Target, NAD-dependent dehydratase: MSRILIAGSTGLVGRHVLERLLADDRFVQVVAPTRRPLAPHPKLSNPIVDYDALPLDAPWWEVDAAISTLGTTLAQAGSREAFRAIDHGYTLAIARAVRDRGATRFGLNSALGANTGSRSFYLRTKGEIEHDIEAIGFVSLVIVRPGLLGGERAEARTAEGIGLFVAKVMGPLLPPKWRISQATRVAAALVDGVAKGLPGRLVVSSEELA

Starting minibinder: DDDELRAILRVIAFLAWVALDAIYDRYKNGEIGIELPDSFYDLKGEVADAFYDLNYRDYYDFD

The two are predicted to dock like this:
């Protein structure tokens, strides 16, 4: 009977997380801070926020667990600085806010290859948020590292399907970590992981998400 | 035809990263008898960035 916060509820993975949380009797309240309103639901608390000015005194930070699926791409952010502000900065702020108000469980959507030593800016940033969230000291931390995300999109375009088609056809020939990670399995791993709340750090690898 | 170009670039970036990662895995397993040069690690990082920017454009959201 937990209260849980989800940051990033409008993306592919985040929508599946939100849907699971709303349908799951283990969670009596779901807090989803967003910039634009969500569809109402009896279990949903949906504060409208400015991520550059989070209201740290708000009572809705008082949750037992939180999940972050916040993220962006360099193309969408427009610069490395903007990317890092969203991907690392906002995620860390959310994690600290819920921890300061008593949360003991955290689930993080990361990425295959996340590593603080990576030559990839993207993967280095993902590695750094993993490290900095671990340093906060949640009792239970679940880190999920999907590879190529799959799943039917509501607005799938024909040209984008070529890459997914190649990945599906080549899947049996690829190492397990390069097989398509299902968005629904990523969401399930995050939700079930924070619900179980096993002490310590758990990493769910891309091959476990196929 | 912009959509077709993006689809081709996604496949290229994906296959390139898979190939570079496979070379690195062999190196880690002791199957390559030389040190990998800095340019290999730089290329692997650039390809990984391209892969995520091309393949994850619509999958993450900042709401």
């Amino acid at each position: 009977m937990s209260r849980i916060l989800i940051a990033g509820s409008t993306g592919l993975v985040g929508r599946h997380v939100l849907e699971r949380l709303l349908a799951d009797d283990r969670f009596v309240q779901v807090v989803a801070p967003t910039r634009r309103p969500l569809a109402p639901h009896p279990k949903l608390s949906n504060p409208i926020v400015d991520y550059d000015a989070l209201p740290l005194d708000a009572p809705w930070w008082e949750v037992d667990a939180a999940i972050s699926t916040l993220g962006t791409t360099l193309a969408q952010a427009g610069s490395r600085e903007a990317f890092r502000a969203i991907d690392h900065g906002y995620t860390l702020a959310i994690a600290r806010a819920v921890r300061d108000r008593g949360a003991t469980r955290f689930g993080l959507n990361s990425a295959l290859g996340a590593n603080t030593g990576s030559r990839s800016f993207y993967l280095r940033t993902k590695g750094e948020i993993e490290h900095d969230i671990e340093a906060i000291g949640f009792v239970s931390l679940v880190i999920v590292r999907p590879g190529l995300l799959g799943g039917e999109r509501a607005e799938a375009r024909t040209a984008e399907g070529i890459g997914l088609f190649v990945a599906k056809v080549m899947g049996p020939l690829l190492p397990p970590k390069w097989r398509i990670s299902q968005a629904t399995r990523v969401a399930a791993a995050l939700v079930d992981g924070v619900a179980k709340g096993l002490p310590g750090r758990l990493v769910v690898s891309s091959e476990e998400l196929a | 035809d912009d959509d077709e170009l993006r689809a081709i670039l996604r496949v290229i970036a994906f296959l390139a990263w898979v190939a570079l990662d496979a070379i690195y895995d062999r190196y880690k397993n002791g199957e390559i008898g030389i040190e990998l040069p800095d340019s290999f690690y730089d290329l692997k990082g650039e390809v990984a960035d391209a892969f995520y920017d091309l393949n994850y454009r619509d999958y993450y959201d900042f709401d």

Every structure and outcome here comes from comparing computed predictions, and none is measured.

## R10K

Problem: Is the R10K variant predicted to bind more strongly or more weakly than its parent, the starting sequence?

Solution: Neither, so the parent stays. Binder Arg10, in helix 1, has no steady partner, and lysine only grazes target Glu160.

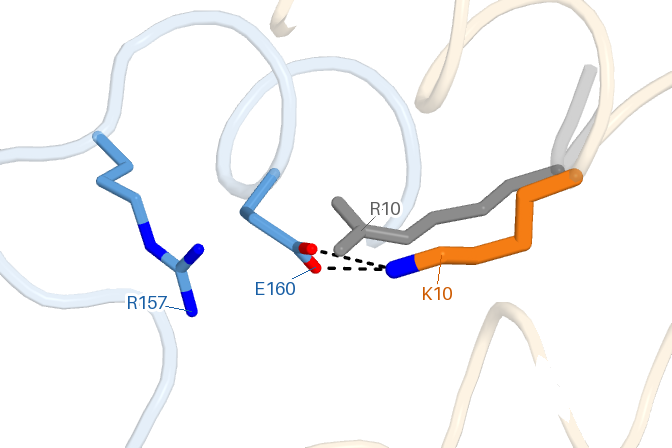
R10K near target Arg157 and Glu160, with the old side chain gray, the new one orange and target residues blue. Dashes in these pictures mark polar contacts in a single prediction; a bond that most other predictions lack is treated as absent in the text.

## D61K

Problem: Is the D61K variant expected to bind better than the parent sequence?

Solution: No, they are on par, and it is set aside. In the binder's tail, lysine replaces the side-chain hydrogen bond to target Thr10 with a backbone one and packs against Thr10 and Gly11, which may explain why charge reversal is tolerated.

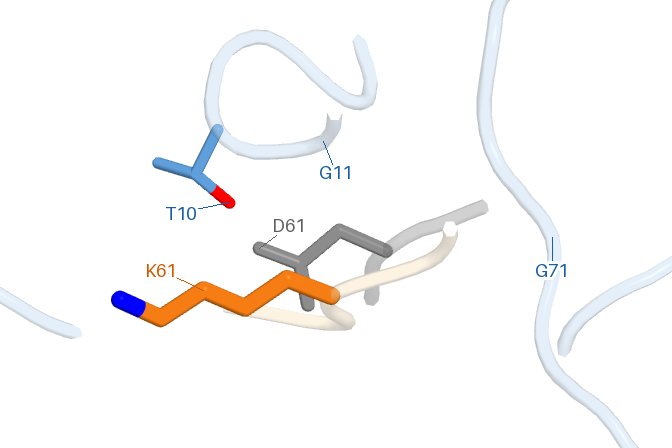
D61K beside target Thr10, Gly11 and Gly71.

## D49P

Problem: Is predicted binding impaired by D49P?

Solution: Yes, severely, and the parent stays. Binder Asp49, in helix 2, hydrogen-bonds to target Ser120 and the backbone of Phe121 and Tyr122. The variant cannot be placed reliably, but proline presumably forfeits those bonds and distorts the helix.

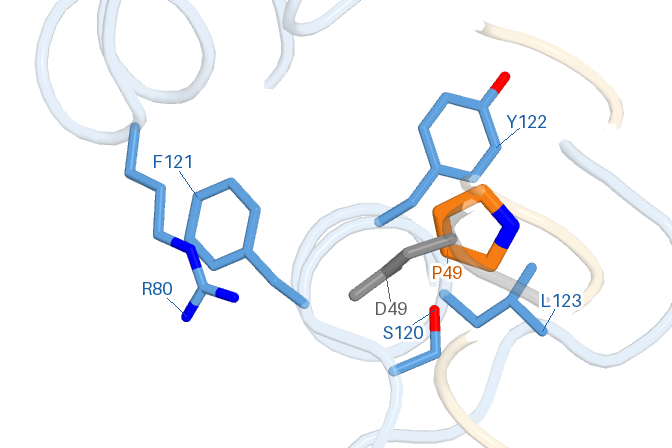
D49P laid onto the parent's pose, near target Ser120, Phe121 and Tyr122.

## D53R

Problem: How does D53R alter the modelled interaction?

Solution: It leaves it about the same and is not kept. Binder Asp53 hydrogen-bonds to the backbone of target Leu74 and Ala75, whereas arginine merely brushes Ala75. A new salt bridge from binder Asp49 to target Arg80 may compensate.

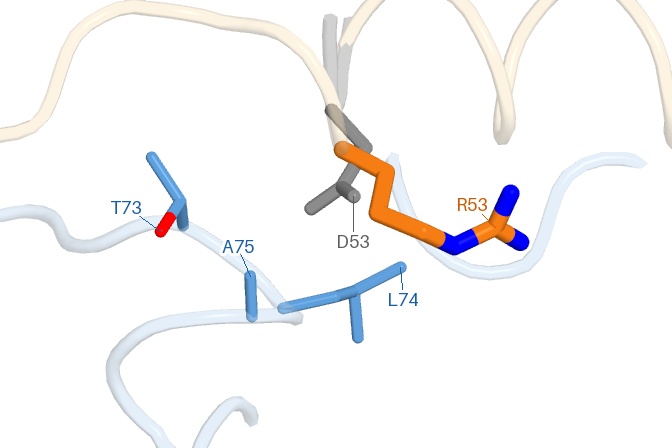
D53R beside target Thr73, Leu74 and Ala75.

## D49Q/F51V

Problem: Is D49Q/F51V predicted to be a stronger or weaker binder than the parent sequence?

Solution: Far weaker, and it is dropped. The parent's Asp49 bonds around target Ser120, and its Phe51 rests on target Leu148; the variant has no dependable placement. Losing Asp49 is a plausible cause, given D49P, but the two mutations cannot be separated.

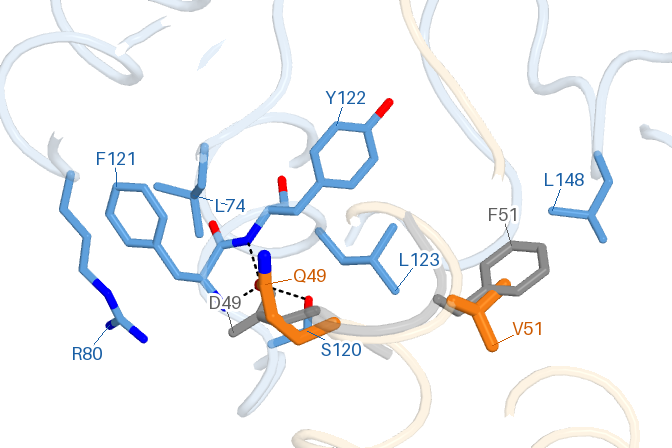
D49Q/F51V with target Ser120, Phe121, Tyr122 and Leu148.

## G45N

Problem: Would the G45N version be expected to bind better than the parent sequence?

Solution: No, it fares worse and is discarded. Binder Gly45 lies close to target Arg119 and Ser120. Asparagine packs against both and bonds to the Ser120 backbone, but binder Asp49 loses its packing on target Phe121, suggesting that added bulk displaces helix 2.

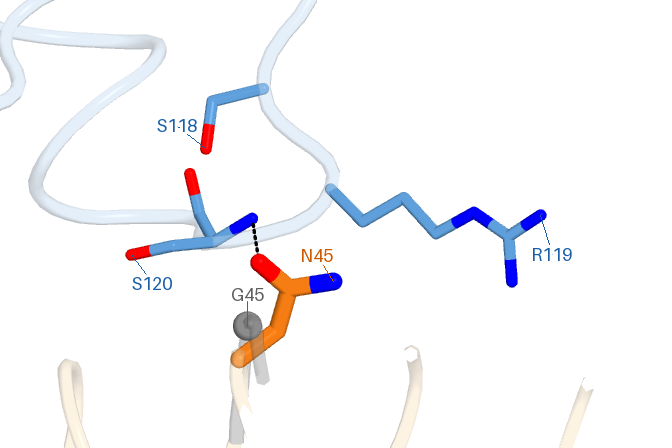
G45N facing target Ser118, Arg119 and Ser120.

## F62E/D63L

Problem: Does F62E/D63L impair predicted binding?

Solution: No, it is preserved, and the parent stays. Binder Phe62 packs against target Arg35, Tyr51, Ile86 and Tyr90. Glutamate gives up that packing, but the new Leu63 reaches target Leu70, Ile86 and Tyr90, apparently taking over the hydrophobic role.

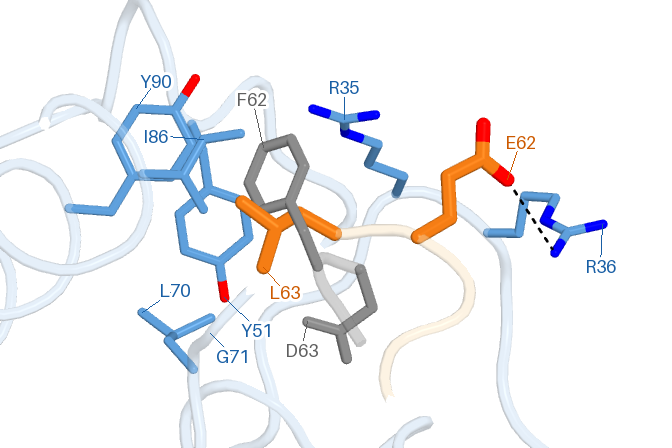
F62E/D63L among target Arg35, Tyr51, Leu70, Ile86 and Tyr90.

## Y60Q/D63N

Problem: What does Y60Q/D63N do to the computed interaction?

Solution: It enhances it, and this variant becomes the parent sequence. Binder Gln60 loses tyrosine's packing on target Gly71 and Thr72, while binder Asn63 adds hydrogen bonds to the backbone of target Arg35 and Arg36. Binder Asp61 also gains a salt bridge to Arg36. The tail may sit better, though neither mutation can be credited alone.

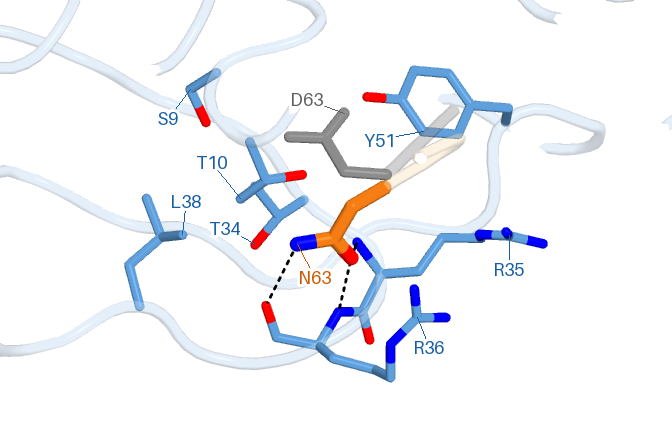
D63N beside target Thr10, Thr34, Arg35 and Arg36.

## Y56N

Problem: Is the Y56N variant modelled as a stronger or weaker binder than the parent sequence?

Solution: Stronger, and it is carried forward. In this parent, Tyr56 only skims target Thr73. Asparagine packs against Thr73 and hydrogen-bonds to the neighbouring Thr72 backbone, so a short polar group seems to suit this loop. Binder Arg10 also engages target Leu148 and Leu149.

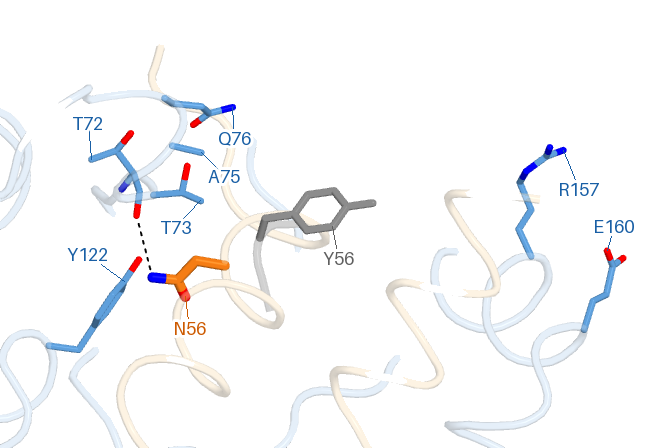
Y56N near target Thr72, Thr73 and Tyr122.

## V11A

Problem: Does V11A make a better predicted binder than the parent sequence?

Solution: No, they are level, and valine stays. Binder Val11 packs against target Gly163 and Leu164, while alanine scarcely reaches Gly163. New packing between binder Ala7 and target Ala159 may offset the loss.

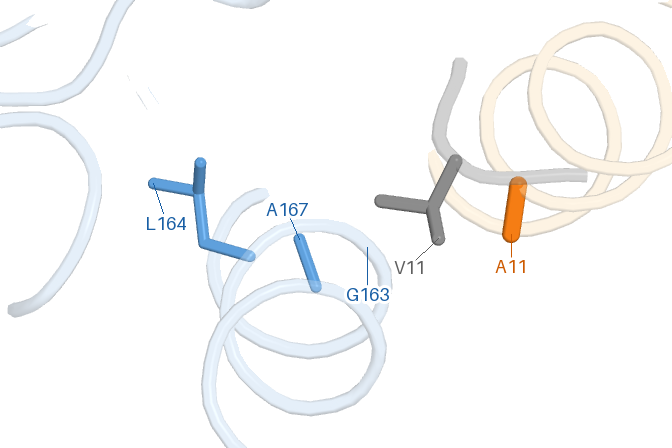
V11A facing target Gly163, Leu164 and Ala167.

## N56Q

Problem: Is binding expected to be impaired by N56Q?

Solution: Yes, so asparagine stays. Glutamine loses the bond to the target's Thr72 backbone and only grazes Thr73 and Gln76, and the binder shifts. It offers the same amide one carbon farther out, so reach probably matters.

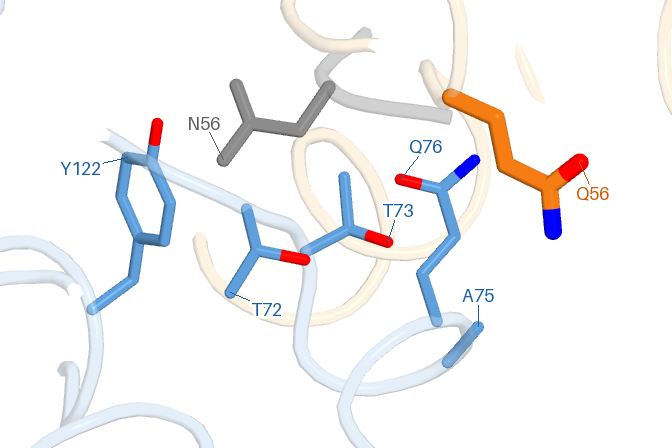
N56Q near target Thr72, Thr73 and Gln76.

## D61N

Problem: How does D61N change the predicted interaction?

Solution: It leaves it essentially unaltered and is not adopted. Asparagine keeps the backbone hydrogen bond and packing with target Thr10, but loses the side-chain bond and the salt bridge to target Arg36. Both therefore appear dispensable.

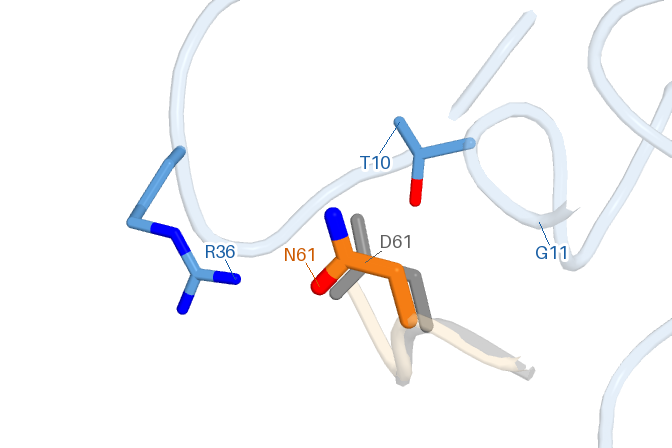
D61N beside target Thr10, Gly11 and Arg36.

## G45L

Problem: Is the G45L variant predicted to bind more strongly or more weakly than the parent sequence?

Solution: Much more weakly, so glycine stays. Leucine presses against target Arg119 and Ser120, and Arg119 loses its salt bridge with binder Asp38 and its packing with binder Tyr41. As with asparagine, a side chain here seems to crowd the target loop.

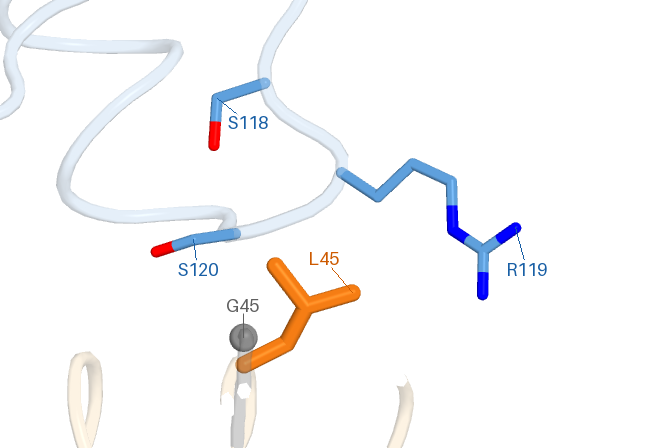
G45L facing target Ser118, Arg119 and Ser120.

## D53E

Problem: Is the D53E version expected to be a better binder than the parent sequence?

Solution: Yes, and it becomes the parent. Binder Asp53 bonds to target Tyr122 and the Leu74 backbone. Glutamate bonds to the backbone of both Leu74 and Ala75 and packs against Thr73 and Leu74, while binder Asn56 picks up Tyr122. The longer acid may fit better, though arginine's neutral result suggests that these backbone bonds are not essential.

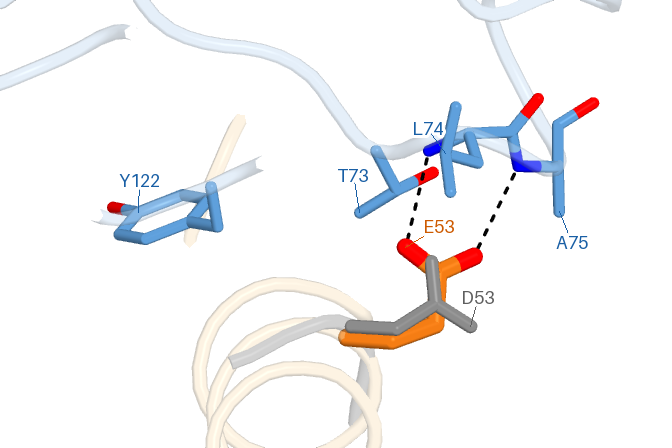
D53E with target Thr73, Leu74, Ala75 and Tyr122.

## Q60Y

Problem: Is modelled binding impaired by Q60Y?

Solution: Not at all; it is enhanced, and the mutation is kept. Binder Gln60 rests only on target Gly71. The restored tyrosine also packs against target Val13, Thr69, Asn109 and Leu149 and hydrogen-bonds to Asn109. Its ring and hydroxyl seem to suit a pocket that it does not reach in the starting design.

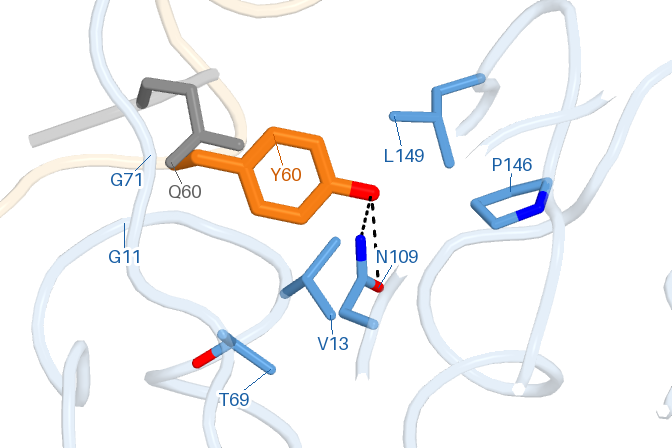
Q60Y among target Val13, Thr69, Gly71, Asn109 and Leu149.

## F51A

Problem: How does F51A affect the computed interaction?

Solution: It diminishes it, so phenylalanine stays. Binder Phe51 covers target Gly147 and Leu148, whereas alanine contacts only Leu148. Binder Arg10 and Trp17 lose contacts too, suggesting that the ring also helps position helix 1.

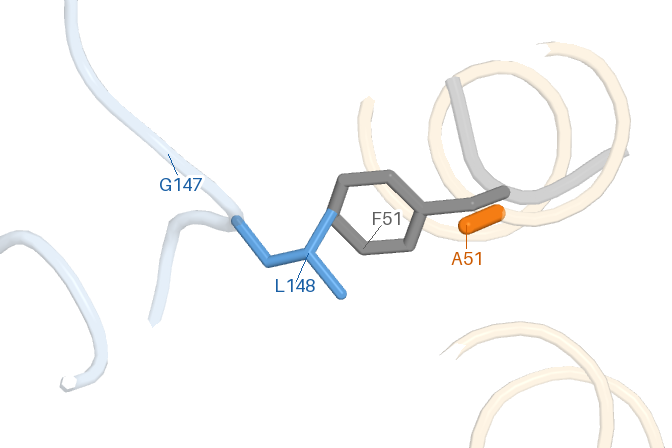
F51A against target Gly147 and Leu148.

## What the predictions favor

The best design carries D53E/Y56N/D63N and is predicted to bind far better than the start: DDDELRAILRVIAFLAWVALDAIYDRYKNGEIGIELPDSFYDLKGEVADAFYELNNRDYYDFN

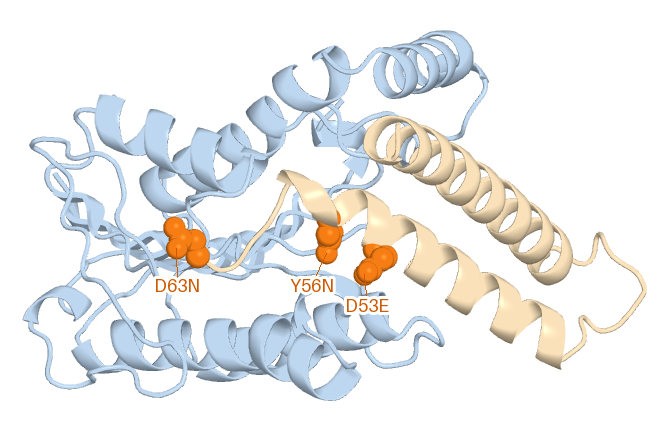
The final complex, with the target pale blue, the binder pale orange and side chains that differ from the start as orange spheres.

On binder helix 2, the predictions favor glycine at 45 and aspartate at 49 against the target's Arg119 to Tyr122 stretch, and a large hydrophobic ring at 51 over target Leu148. They prefer glutamate at 53 for the backbone of target Leu74 and Ala75, with a short amide at 56. In the tail, they favor tyrosine at 60 alongside asparagine at 63, which is never tested alone. Binder Phe14, Trp17 and Tyr52 supply further aromatic packing, and Asp21, Asp38 and Asp42 form salt bridges, though none of these is varied.

Binder positions 10, 11 and 61 tolerate the mutations tried. The predictions argue against bulk at 45, replacing the aspartate at 49, trimming the ring at 51 and lengthening the side chain at 56.